Substitutions in a nanobody against a 3-keto-disaccharide hydrolase domain-containing protein

The target was a 3-keto-disaccharide hydrolase domain-containing protein from Bacteroidota.

Target sequence: MNNIKLSIALLLVAFSPAIAQQKSKLVPENRTISALKEKAGVHLSAAEGSGIAWVKDVTFTNGTIEIDLRGKNVKQGSFIGVAFHGISKDDCEAVYFRPFNFVATDSLASMHMVQYVQDTLYGWERLRDEHPGVYENKLATPPDPNNWFHVKVVVEGTSIKAYVNNTLCLSVTSLNKKNTGKLGLWVGNGSDGDFANLKIKHN

Starting nanobody, numbered sequentially along the chain: EVQLVESGGGLVQTGDSLRLSCAASGSLSGGASRAWFRQAPGKQRELVARVTYDGITHYADFAKVRFTISRDTAKQTVYLQMSSLRPEDTAVYYCAVDDDVYRYWGQGTQVTVSS

Predicted complex (target, then binder):
């Protein structure tokens, strides 16, 4: 009479809480992500083309995105912001900043401090041609281009409003056909950047 | 300072093809985009085609089928290949370069398409 023993082996995979909190919350596209030492946040490396660190397991529709950004005063080498309603870096909306223009004394350059895009159908070049002055703006009180600044993006239906240090700087109507998708940390061509204190409020 | 030198315009017949070239000189950012605009007599200047630094193209509706924009990054040159030309394509064609701050214009090249 054969005794049958059924053994169930439960494999437990333990992840370090510190590692999971640092990198496991972000999915990189065209960038390397590293942790900041001095602040709860991350650095995105520079590379050719835009790049995004997508927030894992978050679908954003309407609500408020708050984050601290730090770029640098390098002409055409610091594009930093947030992406939302995303499928990929080539199919998303973004609100981003040009910190190198925060110190512009030229009236034309100062009009290009904050930008909305719907990539890649409505890039900044197309929007400037078809809708001059609508999808970009100056900041009333530009931050130091090398220091942290606080950003808030409020999305309600097709309404998108961006604030820098609690001052409204951009108000646009979304050009995206969908109103839901991924949320991410965005950098532009050739740009690196620092991101900290991300807060998401869903409505 | 950026300078733009256009070439390749001229008088052609309906149905002909023509290739416009625009060479840029001076310091351009790696992110600068290139475009062709045109201005017909009595009309406002209008976009024909654009190409971004990473090769994303956009065409005006009238250009989508018959015109092709391309670039040679090493030569800092942008091209407009025009096919099946029609009298309504008669215009001065302008090259433009956009960086994040400024737009630079060429002087224009005349294209005249006879019946």
């Amino acid at each position: 009479m054969n005794n049958i023993k059924l053994s169930i082996a439960l494999l437990l995979v333990a992840f370090s809480p510190a590692i999971a909190q640092q990198k496991s919350k972000l999915v990189p596209e065209n960038r390397t992500i590293s942790a900041l030492k001095e602040k709860a946040g991350v650095h995105l490396s520079a590379a050719e083309g835009s790049g995004i660190a997508w927030v894992k397991d978050v679908t954003f529709t309407n609500g408020t995105i708050e984050i601290d950004l730090r770029g640098k005063n390098v002409k055409q080498g610091s594009f930093i912001g947030v992406a939302f309603h995303g499928i990929s870096k080539d199919d998303c909306e973004a609100v981003y900043f040009r910190p190198f223009n925060f110190v512009a004394t030229d009236s034309l350059a100062s009009m290009h401090m904050v930008q909305y895009v719907q990539d890649t159908l409505y890039g900044w070049e197309r929007l400037r041609d078809e809708h001059p002055g609508v999808y970009e703006n100056k900041l009333a009180t530009p931050p130091d281009p090398n220091n942290w600044f606080h950003v808030k993006v409020v999305v309600e239906g097709t309404s998108i409003k961006a604030y820098v240090n609690n001052t409204l700087c951009l108000s646009v109507t979304s050009l995206n056909k969908k109103n839901t998708g991924k949320l991410g940390l965005w950098v532009g061509n050739g740009s690196d950047g620092d991101f900290a204190n991300l807060k998401i409020k869903h409505n | 300072e950026v300078q733009l030198v256009e070439s390749g315009g001229g008088l052609v017949q309906t149905g002909d093809s023509l290739r416009l070239s625009c060479a840029a000189s001076g310091s351009l950012s790696g992110g600068a985009s290139r475009a062709w605009f045109r201005q017909a007599p009595g009309k406002q200047r209008e976009l024909v085609a654009r190409v971004t630094y990473d090769g994303i193209t956009h065409y005006a509706d009238f250009a989508k089928v018959r015109f092709t924009i391309s670039r040679d990054t090493a030569k800092q040159t942008v091209y407009l290949q025009m096919s099946s030309l029609r009298p309504e394509d008669t215009a001065v064609y302008y090259c433009a370069v956009d960086d994040d701050v400024y737009r630079y214009w060429g002087q224009g090249t005349q294209v005249t398409v006879s019946s």

All structures and effects on binding were computed, and none was measured.

Design 1. We begin in the binder's CDR1, with threonine in place of Ser29, which hydrogen-bonded to the target's Gln76. Predicted affinity stood about level with that of the starting design, which remained the current lead. Threonine rested against Gln76 without the hydrogen bond, suggesting that this bond mattered little.

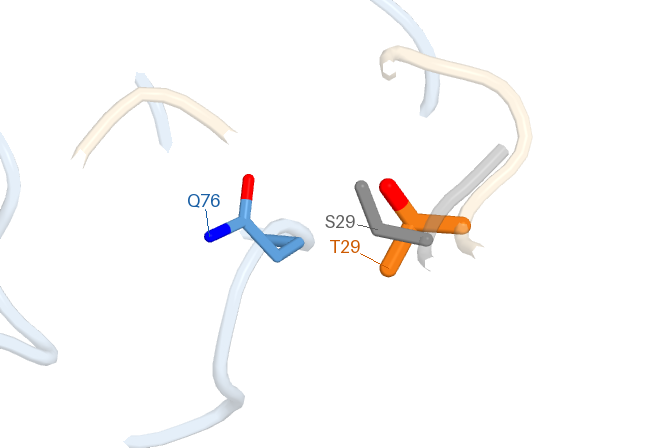
Threonine in place of Ser29 beside Gln76, with the old side chain gray, the new one orange and target residues blue. In every panel, a dashed line is a polar contact in that particular model; the text follows the consensus of the predictions, so the two can differ.

Design 2. Next came histidine in place of Asp100, in CDR3. The aspartate lay against the target's Phe79 and Trp124, salt-bridged to Arg98 and made a backbone hydrogen bond with Arg128. Predicted affinity increased, and this became the current lead. Histidine kept those neighbours, exchanged the salt bridge for hydrogen bonds to Arg98 and Trp124, and added a backbone bond with Gln76, although the binder's Ser29 lost its own. A polar ring probably suited this partly aromatic pocket better than a carboxylate.

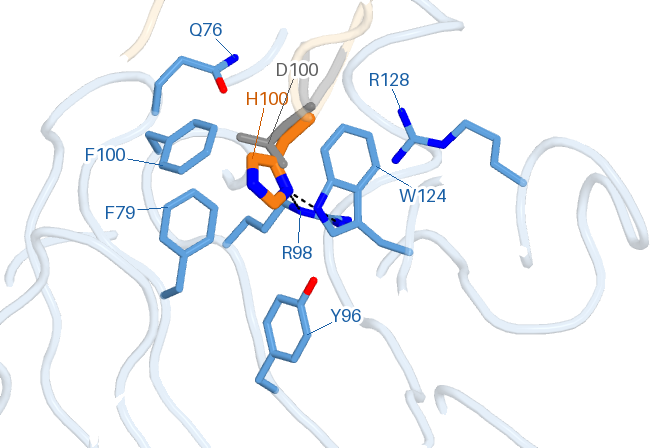
Histidine in place of Asp100, among the target's Gln76, Phe79, Arg98, Trp124 and Arg128.

Design 3. Next door, leucine went in place of Asp99, which hydrogen-bonded to the target's Gln76 and, through the backbone, to Arg128. The prediction was for much weaker binding than the current lead's. No reliable complex emerged, perhaps because a hydrocarbon side chain could not replace the aspartate's polar link.

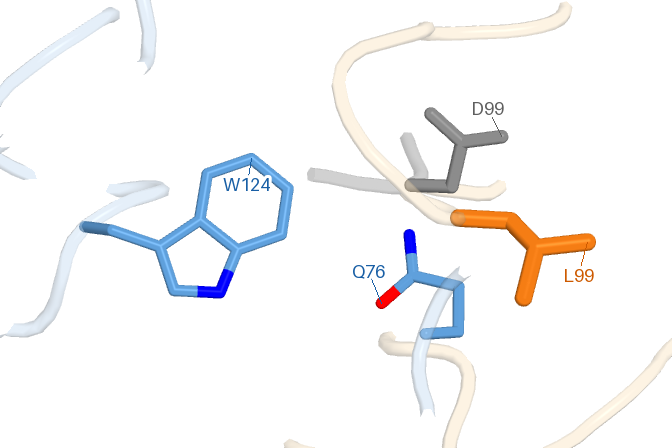
Leucine in place of Asp99, with the target's Gln76 and Trp124.

Design 4. This combined lysine in place of Ser33, tryptophan in place of Tyr53 and tyrosine in place of His100. On the target, Ser33 touched Glu125, Tyr53 met Gly49 and Asn189, and His100 occupied the Phe79, Arg98 and Trp124 pocket. Interaction was predicted to be strongly disfavoured. The binder could not be placed with confidence. Every side chain had grown, so crowding was plausible, but none could be singled out.

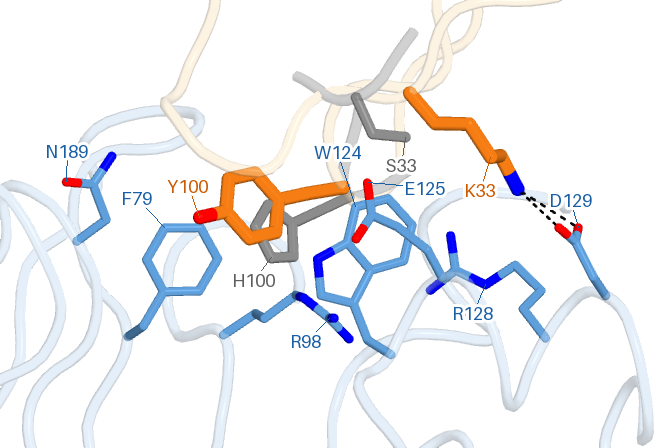
Tyrosine in place of His100 and lysine in place of Ser33, near the target's Phe79, Arg98, Trp124 and Glu125.

Design 5. Here we had asparagine in place of Gly31, serine in place of Tyr53 and aspartate in place of His100. Gly31 only grazed the target's Trp124 and Asn189, Tyr53 met Gly49 and Asn189, and His100 sat in its pocket. Together, these substitutions reduced predicted binding. Asn31 reached the target's Gln76 backbone and Phe79, both Asn31 and Ser53 hydrogen-bonded to Asn189, and Asp100 regained the salt bridge but left Trp124. The new bonds may not have repaid the loss of the rings.

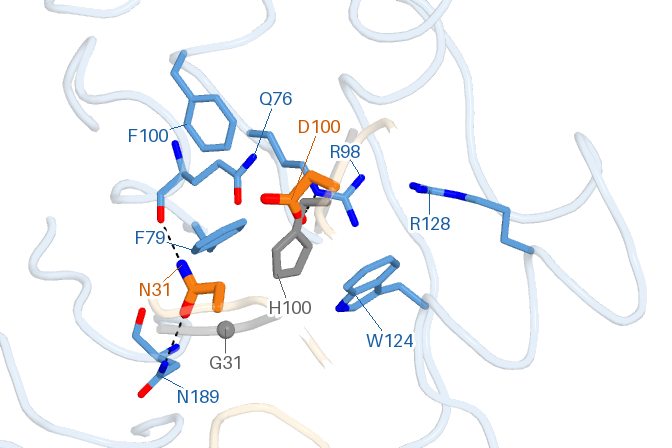
Aspartate in place of His100 and asparagine in place of Gly31, near the target's Gln76, Phe79, Arg98 and Asn189.

Design 6. In CDR3, lysine went in place of Arg103, which formed a salt bridge with the target's Asp129. According to the prediction, this variant bound worse than the current lead. The bridge survived, and the binder's Asp98 gained one with the target's Arg128, but His100 lost its hydrogen bonds to Gln76 and Trp124. Arginine's shape may therefore have helped position the loop.

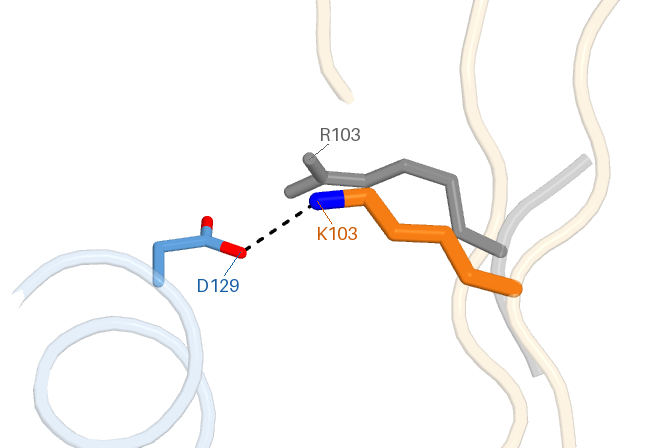
Lysine in place of Arg103, beside the target's Asp129.

Design 7. In CDR2, leucine went in place of Arg50, which lay along the target's Glu125 and also salt-bridged to Asp129. Predicted affinity stood far below that of the current lead. Leucine touched Glu125 and Arg126, but the bridge was gone, and the binder's Asp99 and His100 lost their bonds to Gln76. This acidic patch apparently needed a positive partner.

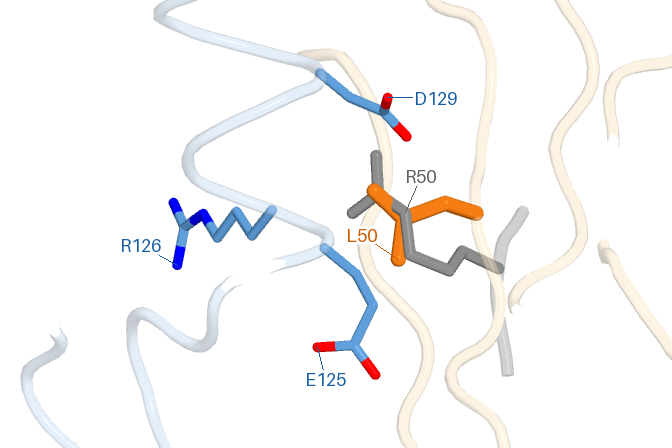
Leucine in place of Arg50, with the target's Glu125, Arg126 and Asp129.

Design 8. Back in CDR3 came glutamate in place of Asp98, which rested against the target's Trp124. Computed affinity increased relative to the current lead, and Glu98 was carried forward alongside His100. The longer side chain lay near the target's Asp129, a like charge that would ordinarily repel it, so the contacts did not explain the gain.

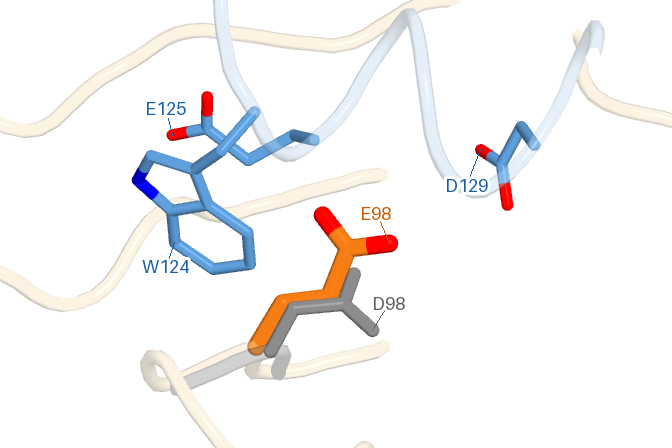
Glutamate in place of Asp98, near the target's Trp124, Glu125 and Asp129.

Design 9. Aspartate now went in place of His100 alone, replacing the ring that touched the target's Phe79 and hydrogen-bonded to Arg98 and Trp124. Binding was predicted to be greatly weakened. The salt bridge to Arg98 returned, but those hydrogen bonds and the Phe79 contact disappeared, and the binder's Asp99 and His58 lost bonds too. As in design 2, the ring's fit seemed worth more than charge pairing.

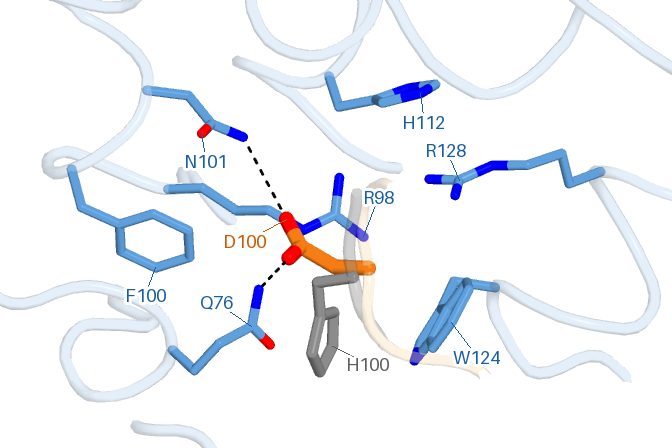
Aspartate in place of His100, with the target's Gln76, Arg98, Trp124 and Arg128.

Design 10. In CDR2, tyrosine went in place of His58, which lay against the target's Arg126 and hydrogen-bonded to Glu130. Interaction was predicted to be essentially unaffected, and the current lead stayed. Tyrosine reproduced both contacts, presumably because it too offered a flat face and a hydrogen-bond donor.

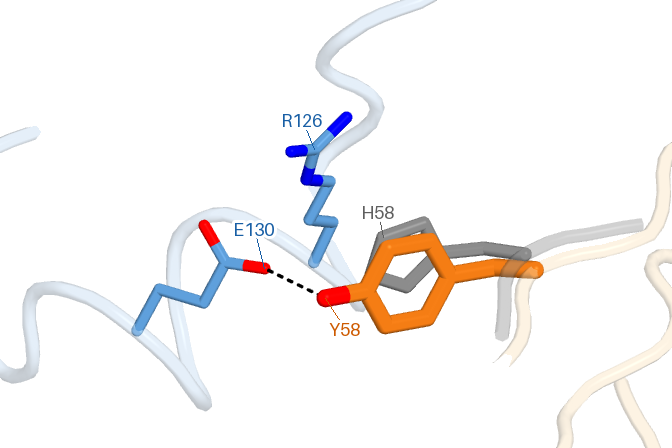
Tyrosine in place of His58, beside the target's Arg126 and Glu130.

Design 11. This brought threonine in place of Ser29, aspartate in place of Gly30 and glutamine in place of His58. Ser29 touched the target's Gln76, Gly30 skimmed Asn189, and His58 engaged Arg126 and Glu130. In this binder, the combination boosted predicted binding, and all three substitutions entered the current lead. Each new residue kept its predecessor's contacts, leaving the gain unexplained and attributable only to the group.

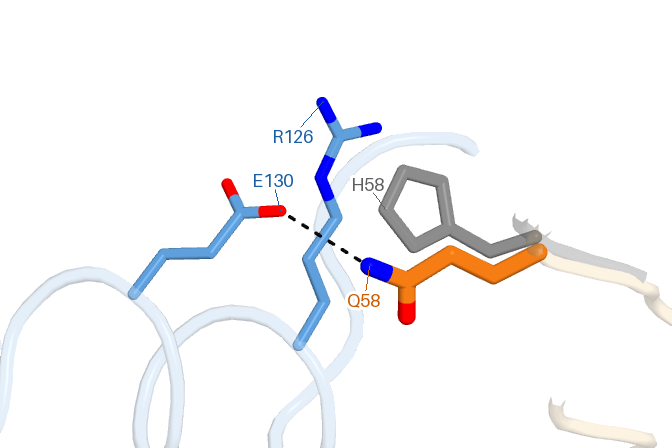
Glutamine in place of His58, beside the target's Arg126 and Glu130.

Design 12. In CDR3, leucine went in place of Val101, which touched the target's Ala109. According to the prediction, this variant bound far worse than the current lead. Leucine kept that contact and also reached Lys75 and Gln76. More contact brought no benefit, possibly because the longer side chain crowded polar neighbours.

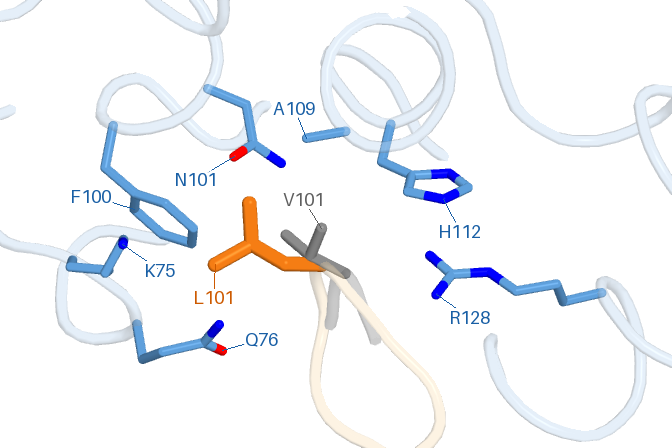
Leucine in place of Val101, near the target's Lys75, Gln76 and Ala109.

Design 13. Next were aspartate in place of Thr29, arginine in place of Tyr102 and lysine in place of Arg103. On the target, Thr29 touched Gln76, Tyr102 lay against Leu108 and hydrogen-bonded to Asp106, and Arg103 paired with Asp129. Predicted affinity stood far below the current lead's. No dependable binding arrangement was found. Lys103 had been unfavourable alone, but the other substitutions could also have contributed.

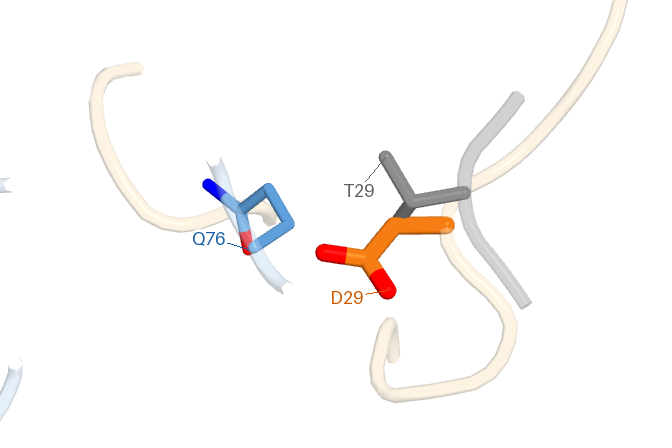
Aspartate in place of Thr29, overlaid on the earlier design's pose beside the target's Gln76.

Design 14. Valine then went in place of Tyr102 alone, the CDR3 residue spanning the target's Asp106 and Leu108. Against the current lead, predicted affinity decreased sharply. The complex could not be modelled reliably. Valine lacked both the hydroxyl for Asp106 and the broad ring for Leu108, and either loss might have mattered.

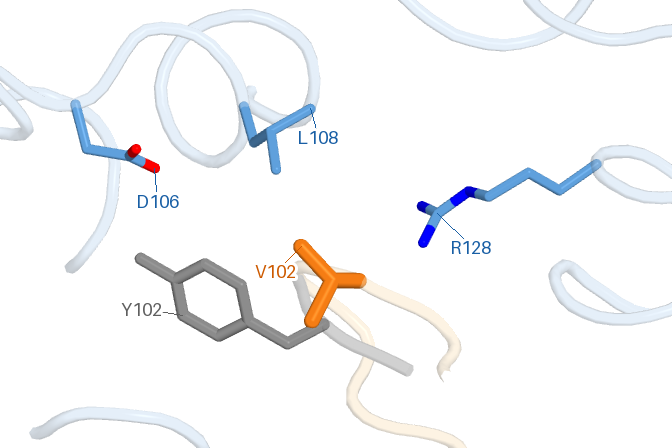
Valine in place of Tyr102, with the target's Asp106, Leu108 and Arg128.

Design 15. This combined valine in place of Thr29, tyrosine in place of Arg50 and leucine in place of Val101. The old residues contacted, respectively, the target's Gln76, the Glu125 and Asp129 patch, and Ala109. The prediction was for severely weakened binding. The binder's placement was uncertain. Leu101 and removal of Arg50's charge had each accompanied large losses earlier, so both were plausible causes.

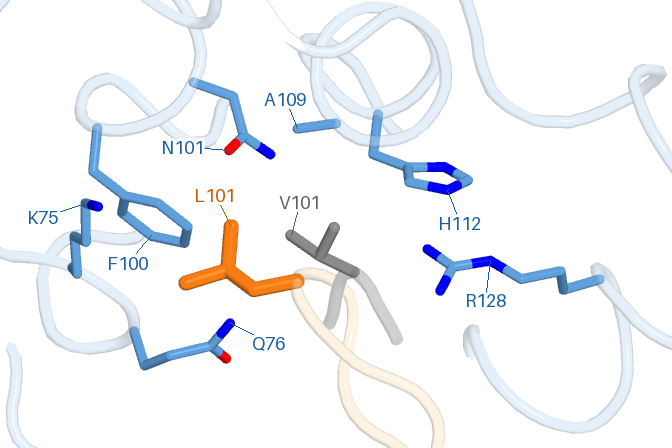
Leucine in place of Val101, overlaid on the earlier design's pose near the target's Lys75, Gln76 and Ala109.

Design 16. Here we had lysine in place of Gly31, leucine in place of Gln58 and arginine in place of Glu98. Gly31 brushed the target's Asn189, Gln58 engaged Arg126 and Glu130, and Glu98 lay near Asp129. Interaction was predicted to be heavily disfavoured, with no trustworthy complex to inspect. Arginine might have complemented Asp129, but added bulk or leucine's inability to bond with Glu130 could have outweighed that.

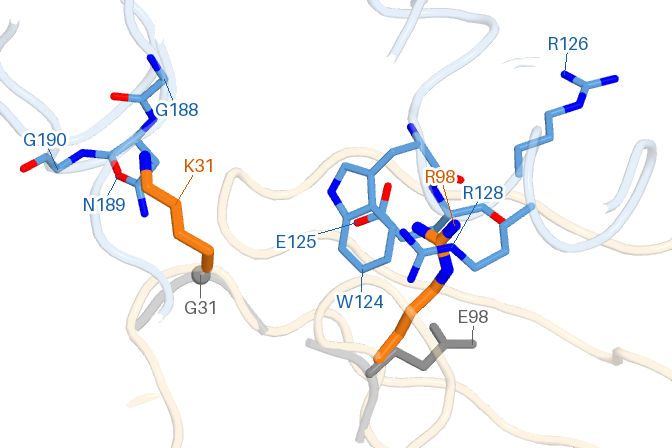
Arginine in place of Glu98 and lysine in place of Gly31, overlaid on the earlier design's pose near the target's Trp124, Glu125, Arg128 and Asn189.

Design 17. We turn to phenylalanine in place of Tyr53, arginine in place of Ile56 and aspartate in place of His100. Tyr53 met the target's Gly49 and Asn189, Ile56 touched Thr120, and His100 filled its pocket. Together, these greatly reduced predicted binding. Phe53 and Arg56 kept the old contacts, and Arg56 added a salt bridge to the target's Asp119, but Asp100 missed Phe79 and Trp124. Given design 9, losing histidine was a likely contributor.

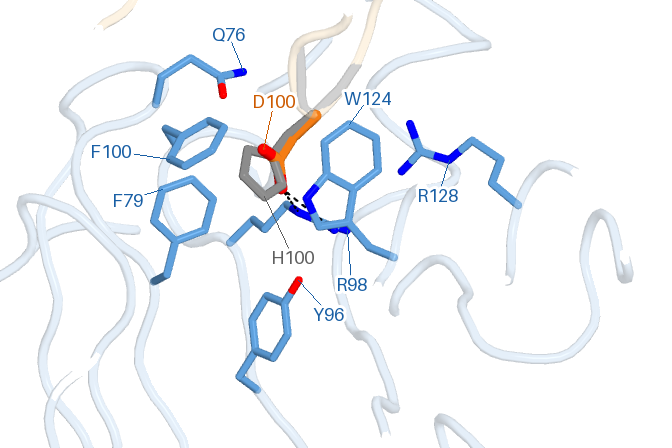
Aspartate in place of His100, among the target's Gln76, Phe79, Arg98, Trp124 and Arg128.

The best overall was design 11, carrying Thr29, Asp30, Gln58, Glu98 and His100. Its interface was modelled with confidence, and it was predicted to bind far better than the starting nanobody.

Final sequence: EVQLVESGGGLVQTGDSLRLSCAASGSLTDGASRAWFRQAPGKQRELVARVTYDGITQYADFAKVRFTISRDTAKQTVYLQMSSLRPEDTAVYYCAVEDHVYRYWGQGTQVTVSS

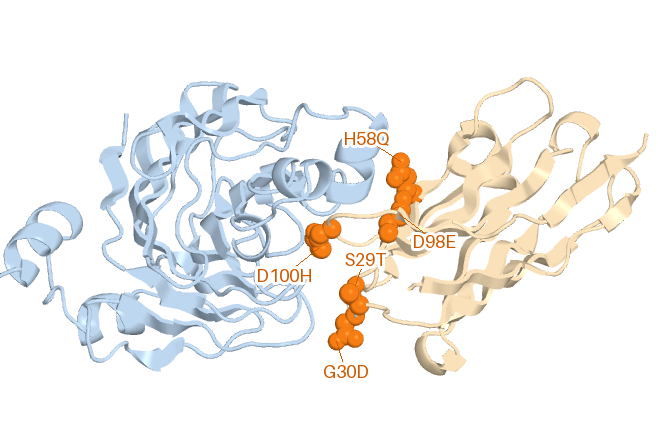
The final complex, with the target pale blue, the binder pale orange and side chains that differ from the start as orange spheres.

So what did this target want? The predictions favoured a binder centred on CDR3, with histidine at 100 as a polar ring among the target's Phe79, Arg98 and Trp124. Around it, they favoured aspartate at 99 for the target's Gln76, compact valine at 101 against Ala109, and tyrosine at 102 across Asp106 and Leu108. Arginines at binder positions 50 and 103 served the target's Asp129, and glutamate beat aspartate at 98 for reasons that remained unclear.

The edges seemed more forgiving: binder position 29 accepted serine or threonine, and 58 accepted histidine, tyrosine or glutamine, each able to hydrogen-bond to the target's Glu130. The predictions argued against aliphatic replacements at binder positions 50, 99 and 102, leucine at 101, lysine at 103, and giving up histidine at 100 for the sake of a salt bridge.